Nanobody variants against a Lactobacillales ferredoxin

Target ferredoxin: MLCKIIPNKCIACGLCQIKAPNIFDYHDNGIVLFAKTAEEAITIPDDVPEDILEAYKACPTRAIILEK

Starting nanobody: QVQLVETGGGLVQPGGSLRLSCTASGFTSDAKYMRWVRQAPGKGLEWLSGIFVRDGIITYADSVKGRFTISRDNAKNTLYLQMNSLQPDDTAVYFCAAFEFPEYDYGKYHHAKEYWGQGTQVTVSS

Folding the sequences together gives this model.
């Protein structure tokens, strides 16, 4: 399963980093990035980790995408 | 017309405190995300803290957690930033900004409108 970010939809709220601090980080301006890669997608287990699921649910603009 | 007006900036000594205010007018609903952002001389924008007005969810950047407190007076439509333990590298223009959403629901903010204040200068110097 892929977890993708869409930075141009991000409103700089920090919720995804709070929910999944090992997965998500943010630029100085608050725009989302992945903590461990410069890519805009990472591979995750099909059984989505709870912290990633909570970040996905919390994002008010759907700037985090979960794809099979 | 939506307007955001910041006040409360000024000169303060290291270790001092200031409270910034942002008075908002012209919004048609409480479906908005308001935030504080600063820009130090020669630097890019730095997000500090935000609040989702309807549900009261608050977030902070790690760099200011424990020193800065965001709050809001809903009756006055005013956002506050209490800044404590100020140091020279907190010197910046501080902006209030808001996204207004047509509907406050998960995944429905894709047409949000963004508004900015003019900023207020904070200078921390001995």
């Amino acid at each position: 399963m892929l977890c993708k970010i869409i930075p141009n939809k991000c409103i700089a709220c920090g919720l995804c980093q709070i929910k999944a601090p090992n997965i998500f980080d943010y630029h100085d301006n608050g725009i989302v990035l992945f903590a461990k890669t410069a890519e805009e997608a990472i591979t995750i287990p099909d059984d989505v980790p709870e912290d990633i699921l909570e970040a996905y649910k919390a994002c008010p603009t759907r700037a985090i995408i979960l794809e099979k | 017309q939506v307007q955001l007006v910041e006040t409360g900036g000024g000169l303060v000594q290291p270790g001092g405190s200031l409270r910034l205010s942002c008075t908002a007018s012209g919004f048609t609903s409480d479906a908005k995300y308001m935030r504080w952002v600063r820009q130090a001389p020669g630097k890019g924008l730095e997000w500090l803290s935000g609040i989702f007005v309807r549900d009261g969810i608050i977030t902070y950047a790690d760099s200011v957690k424990g020193r800065f407190t965001i709050s809001r007076d809903n009756a006055k439509n005013t956002l506050y930033l209490q800044m404590n333990s100020l140091q020279p590298d907190d010197t910046a223009v501080y902006f209030c900004a808001a996204f207004e959403f047509p509907e406050y629901d998960y995944g429905k903010y894709h047409h949000a409108k963004e508004y900015w204040g003019q900023g207020t200068q904070v200078t921390v110097s001995s």

The target site consists mostly of loops (I11 to G14, D28, N29 and C59 to R62), with L15, I18, Y56 and K57 in helices and Y26 and G30 in strands. All structures and binding effects here are computed rather than measured. Numbering is sequential along each chain and follows no antibody scheme. Mutations are always in the binder, and each candidate is built on the current lead, initially the starting nanobody.

Problem: In CDR3, Y106 has no lasting target contact and Y109 grazes target P60 and T61. How does Y106E+Y109K change binding?

Solution: It sharply erodes predicted binding, leaving no reliable pose. Trading aromatic rings for charges may unsettle the loop, though neither mutation can be blamed alone.

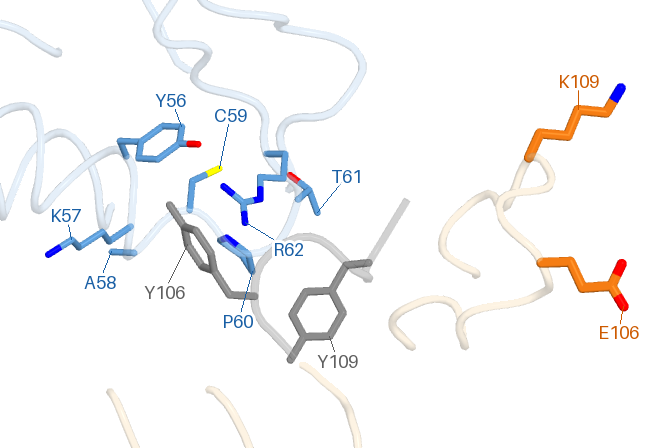
Y106E+Y109K is overlaid on the earlier pose beside target Y56 to R62, with old side chains gray, new ones orange and target residues blue. These views use one predicted model apiece and draw its polar contacts as dashes; a bond that most other predictions lack is treated as absent in the text.

Problem: Y33 in CDR1 rests on target I11, A12 and C13 and hydrogen-bonds to the A12 backbone. F52 in CDR2 covers target I11, C13, L15 and P60. Would Y33Q+F52M make a poorer binder?

Solution: Yes, a far poorer one is predicted, with no dependable placement. Flexible side chains probably cannot replace broad rings on this nonpolar patch.

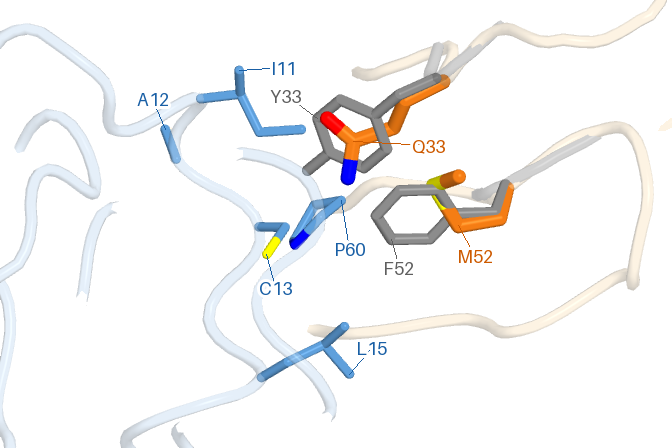
Y33Q+F52M is laid onto the earlier pose near target I11, A12, C13, L15 and P60.

Problem: What is the net effect of F52V alone, replacing the ring against target I11, C13, L15 and P60?

Solution: A large net loss in predicted binding, and an uncertain pose. Valine is hydrophobic but probably too short to span these residues.

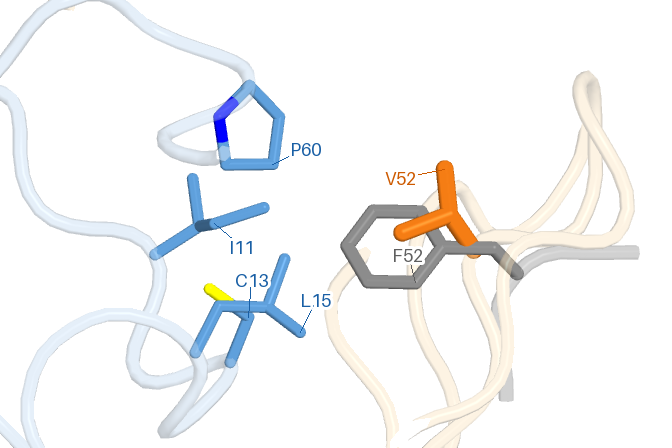
F52V is shown with target I11, C13, L15 and P60.

Problem: F52L puts leucine in place of the same ring over that nonpolar patch. Is this candidate stronger than the current lead?

Solution: No, it is predicted to be much weaker, with no settled pose. Together with valine, this suggests that the patch needs the ring's size and flat shape as well as its hydrophobicity.

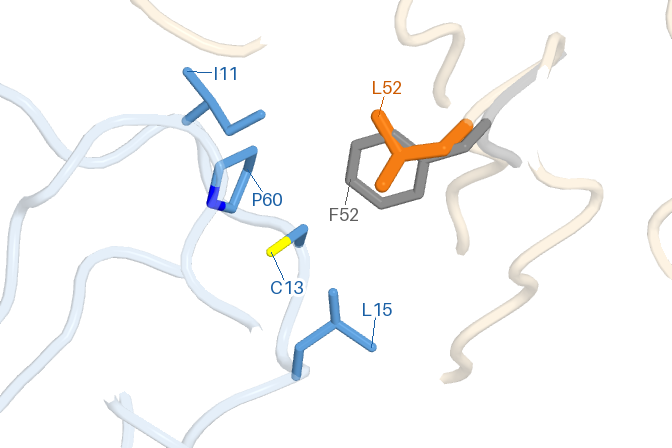
F52L is overlaid on the earlier pose beside target I11, C13, L15 and P60.

Problem: E100 in CDR3 has no regular partner on the target. How does E100D change binding?

Solution: It erodes predicted binding, and the pose becomes unreliable. The charge is unchanged, and target contacts do not explain why the shorter side chain matters.

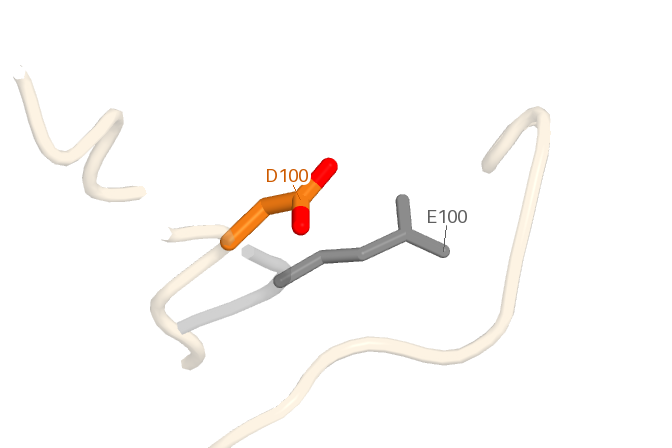
E100D is shown with no target residue near enough to draw.

Problem: R35 in CDR1 only brushes target I11 and A12. Suppose R35F were present. Would the binder be poorer?

Solution: Yes, far poorer by prediction, with no trustworthy pose. Such light contact hardly explains the loss, so arginine may instead support the binder's own loops.

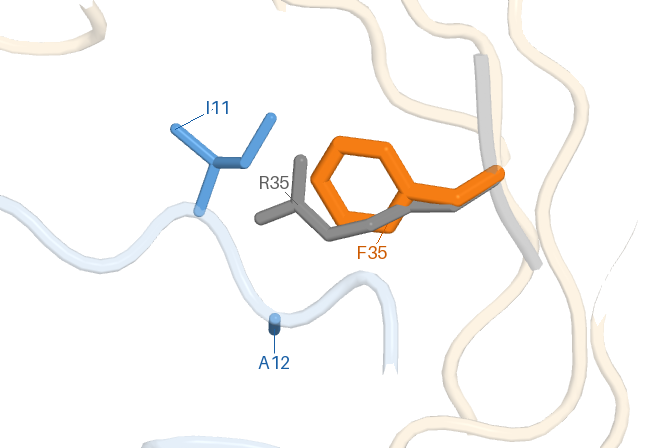
R35F is laid onto the earlier pose near target I11 and A12.

Problem: H110 in CDR3 makes no persistent target contact. What is the net effect of H110N?

Solution: A net gain in predicted binding, so this candidate becomes the current lead. N110 also lacks a steady partner, and binder W47 stops resting on target G14. The contacts leave the gain unexplained.

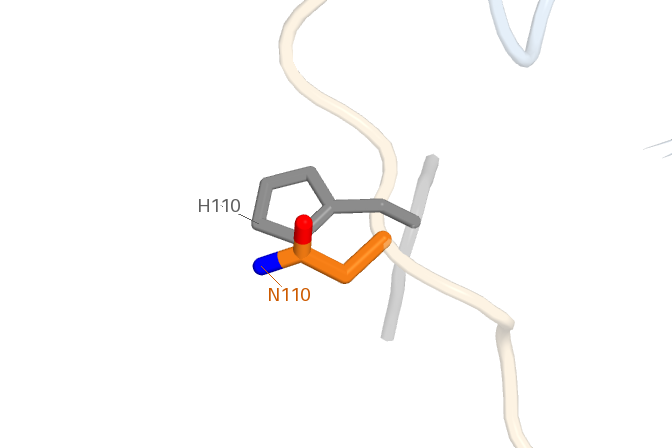
H110N is shown with no target residue within drawing range.

Problem: F101 in CDR3 lightly touches target I11 and T61. Is the F101T variant stronger than the current lead?

Solution: No, it is predicted to be far weaker and cannot be placed reliably. Small, polar threonine may lack the bulk to brace CDR3 beside the target.

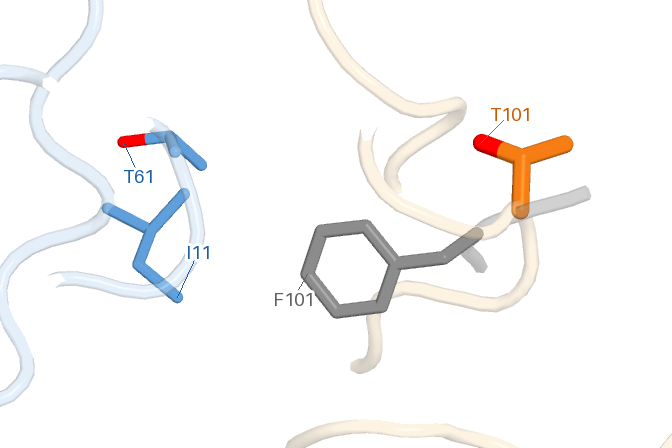
F101T is shown with target I11 and T61.

Problem: H111 in CDR3 has no consistent hold on the target. How does H111N change binding?

Solution: It boosts predicted binding and joins H110N in the current lead. N111 makes no lasting contact itself, but binder W47, F101 and K108 now lie against target G14, T61 and P60, respectively. The smaller residue may let the loop settle closer.

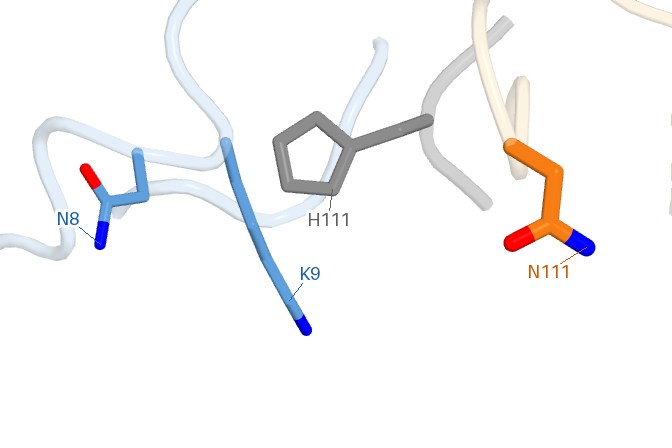
H111N is shown near target N8 and K9.

Problem: Suppose R35Y replaced the CDR1 arginine that skims target I11 and A12. Would the binder be poorer?

Solution: Yes, a much poorer one is predicted. Y35 finds no stable target contact. As with phenylalanine, a ring seems unable to substitute for arginine's charge or flexibility.

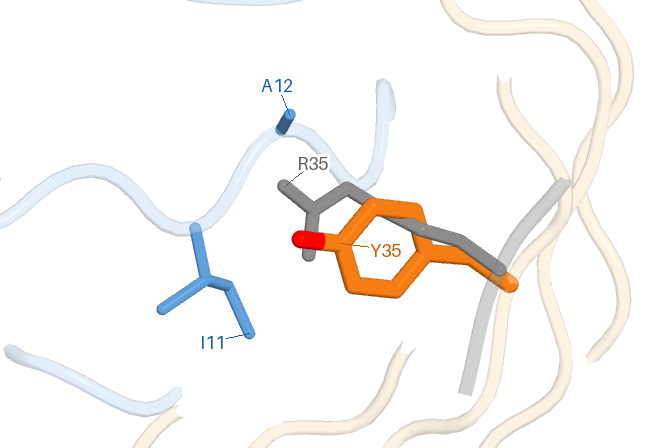
R35Y is shown with target I11 and A12.

Problem: In CDR3, D105 grazes target R62, while K108 leans on target P60 and R62 and hydrogen-bonds to the K57 and C59 backbones. What is the net effect of D105E+K108M?

Solution: Essentially none on predicted binding, so the current lead stays. M108 keeps only the packing against target R62, E105 has no steady partner, and binder F101 loses its packing on target T61. Lysine's long chain may matter more here than its charge, although the paired mutations could offset each other.

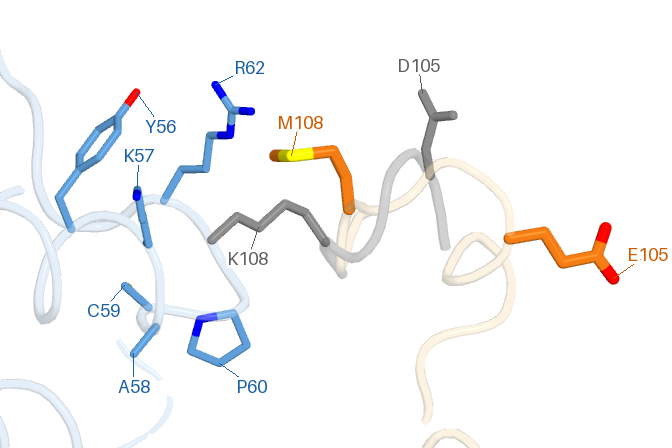
D105E+K108M is shown with target Y56 to P60 and R62.

Problem: Y109 in CDR3 lies against target P60, and their backbones share a hydrogen bond. Is the Y109I variant stronger than the current lead?

Solution: No, it is predicted to be weaker. I109 meets target K9 and T61 instead, while binder F101 and K108 lose their packing on target T61 and P60. The branched side chain probably shifts the loop.

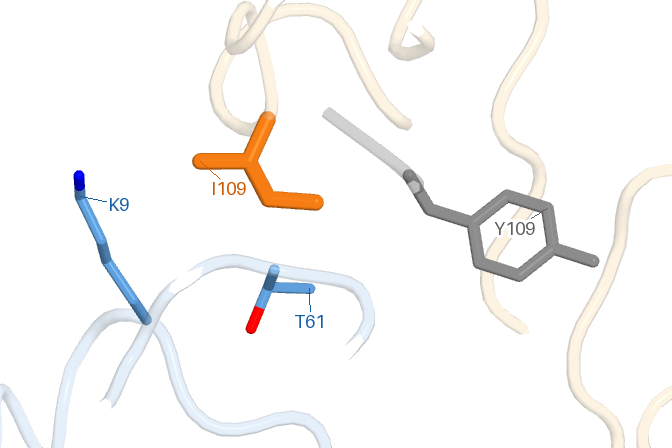
Y109I is shown near target K9 and T61, with the old binder laid onto the new pose.

Problem: Neither P102 nor A112 in CDR3 consistently touches the target. How does P102Y+A112V change binding?

Solution: It greatly boosts predicted binding, and both mutations enter the current lead. Y102 has no steady contact and V112 only brushes target T61. Elsewhere, binder N110 and the D105 backbone gain hydrogen bonds to target R62, and binder K108 bonds to the target Y56 backbone, although F101 and K108 give up packing on target T61 and P60. Removing proline's constraint or adding valine's bulk may reshape the loop, but their effects cannot be separated.

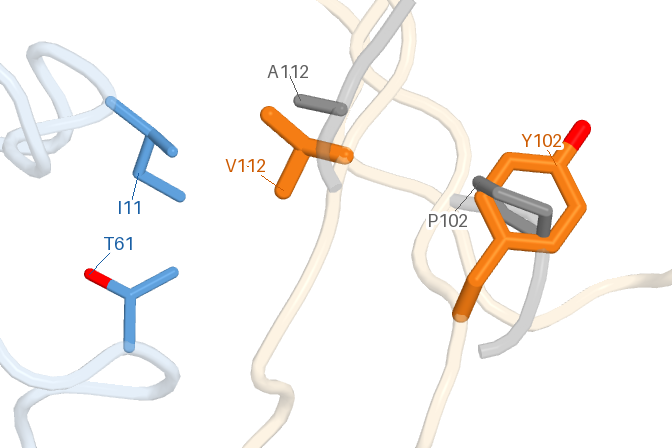
P102Y+A112V is shown with target I11 and T61.

Problem: Binder K108 now hydrogen-bonds to the backbones of target Y56 and C59 and rests against R62. Would K108Q make a poorer binder?

Solution: Yes, a poorer one is predicted. Q108 packs against target R62 and hydrogen-bonds to it, but loses the backbone bonds. In this loop arrangement, lysine's reach to those carbonyls may be worth more.

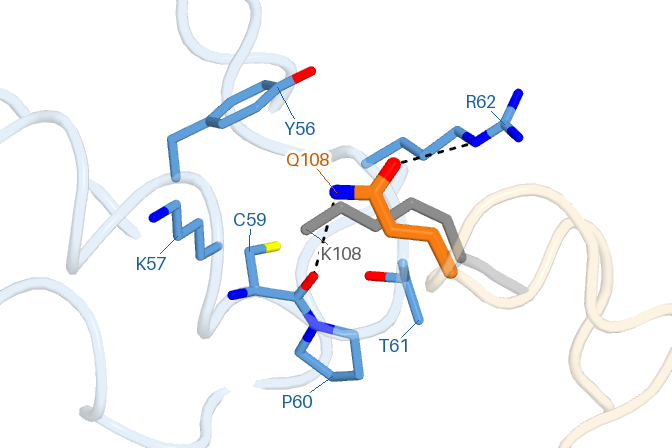
K108Q is shown with target Y56, K57 and C59 to R62.

Problem: Y33 in CDR1 covers target I11, A12 and C13 and bonds to the A12 backbone. What is the net effect of Y33R?

Solution: A large net loss in predicted binding, with no dependable pose. Arginine can donate hydrogen bonds, but its charge probably suits this nonpolar surface less well than tyrosine's ring.

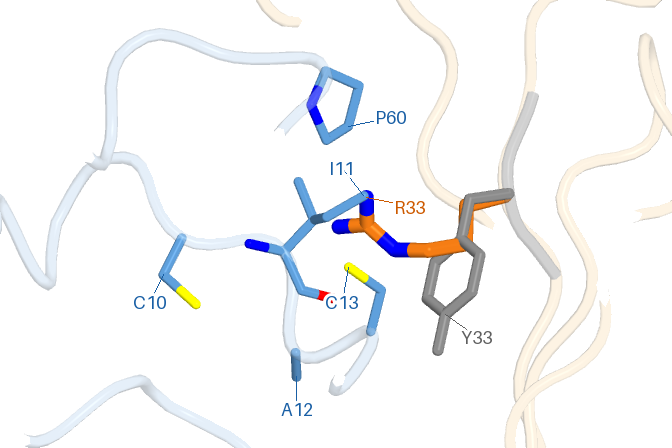
Y33R is overlaid on the earlier pose beside target C10 to C13 and P60.

Problem: In CDR3, Y102 has no regular partner, while K108 bonds to the target Y56 and C59 backbones and lies along R62. Is Y102F+K108Y stronger than the current lead?

Solution: No, it is predicted to be weaker. F102 remains without a partner, and Y108 packs against target C59 and R62 without lysine's hydrogen bonds. Binder D105 and N110 lose their bonds to target R62, though framework L45 gains a backbone bond with target N29. The ring at 108 may displace the loop, but Y102F could also contribute.

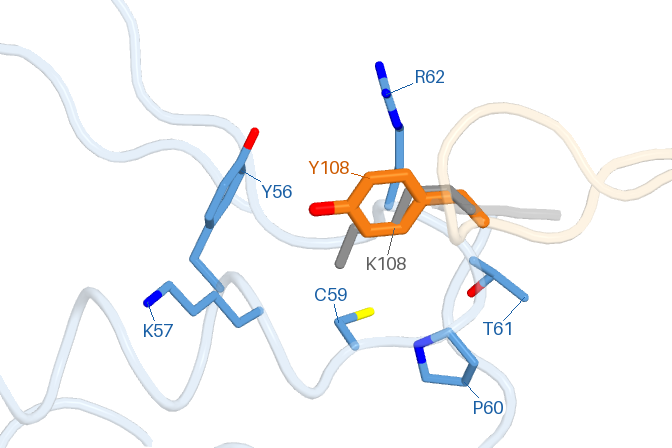
K108Y is shown beside target Y56, K57 and C59 to R62.

Problem: R35 in CDR1 grazes target I11 and A12, and the D105 backbone in CDR3 bonds to target R62. How does R35I+D105F change binding?

Solution: It severely erodes predicted binding, leaving the pose unresolved. Earlier candidates suggest that losing arginine could be enough, so the effect of D105F is unclear.

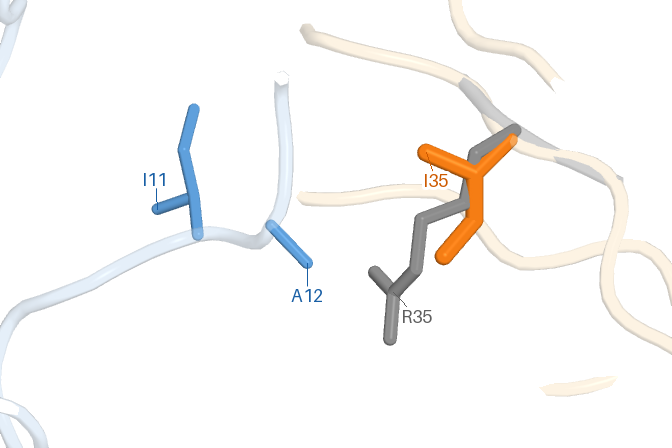
R35I is laid onto the earlier pose near target I11 and A12.

Problem: F99 in CDR3 presses on target I11, and binder R35 skims target I11 and A12. Suppose R35M+F99I were present. Would the binder be poorer?

Solution: Yes, far poorer by prediction, with no reliable placement. Methionine lacks arginine's charge and isoleucine lacks phenylalanine's flat face, and either loss may be responsible.

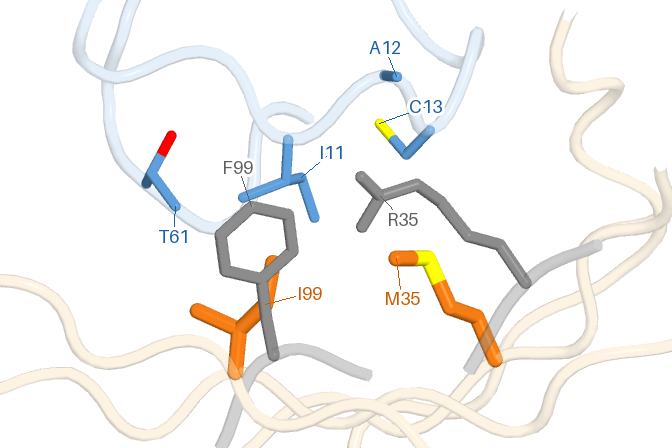
R35M+F99I is shown with target I11, A12, C13 and T61.

The best design overall carries P102Y+H110N+H111N+A112V. It has a confidently modelled interface and is predicted to bind far better than the start.

Final nanobody: QVQLVETGGGLVQPGGSLRLSCTASGFTSDAKYMRWVRQAPGKGLEWLSGIFVRDGIITYADSVKGRFTISRDNAKNTLYLQMNSLQPDDTAVYFCAAFEFYEYDYGKYNNVKEYWGQGTQVTVSS

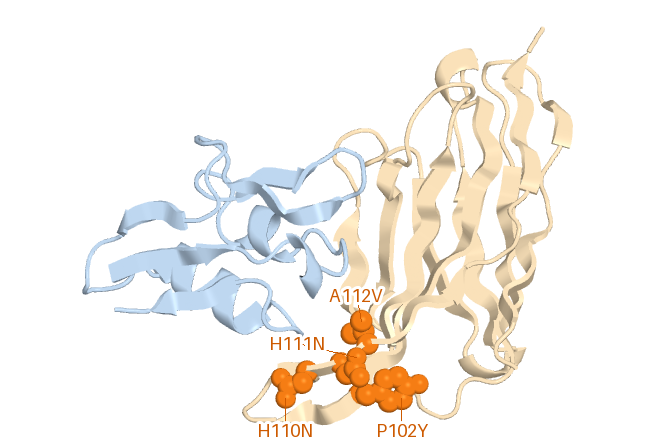
The final complex shows the target in pale blue and the binder in pale orange, with side chains that differ from the start as orange spheres.

The predictions favor aromatic binder residues around the target's nonpolar I11, A12, C13, L15 and P60. Single mutations support Y33, F52 and F101, while the evidence for F99 is less direct. Binder W47 in the framework spans target A12 to G14, Y26 and D28 to G30, binder T59 meets target C13, L15 and I18, and the binder D62 backbone bonds to target Y26. No candidate tests alternatives at those positions.

Along target Y56 to R62, the predictions favor a CDR3 that offers hydrogen bonds through K108, N110 and the backbones of D105 and Y109. N111 and the Y102 and V112 pair appear to help indirectly. Position 108 seems to suit a long, unbranched side chain, and position 109 favors tyrosine over isoleucine. The changes to avoid are replacing the interface rings with smaller or charged side chains, shortening E100 and removing R35, since even residues with little target contact can matter to predicted binding.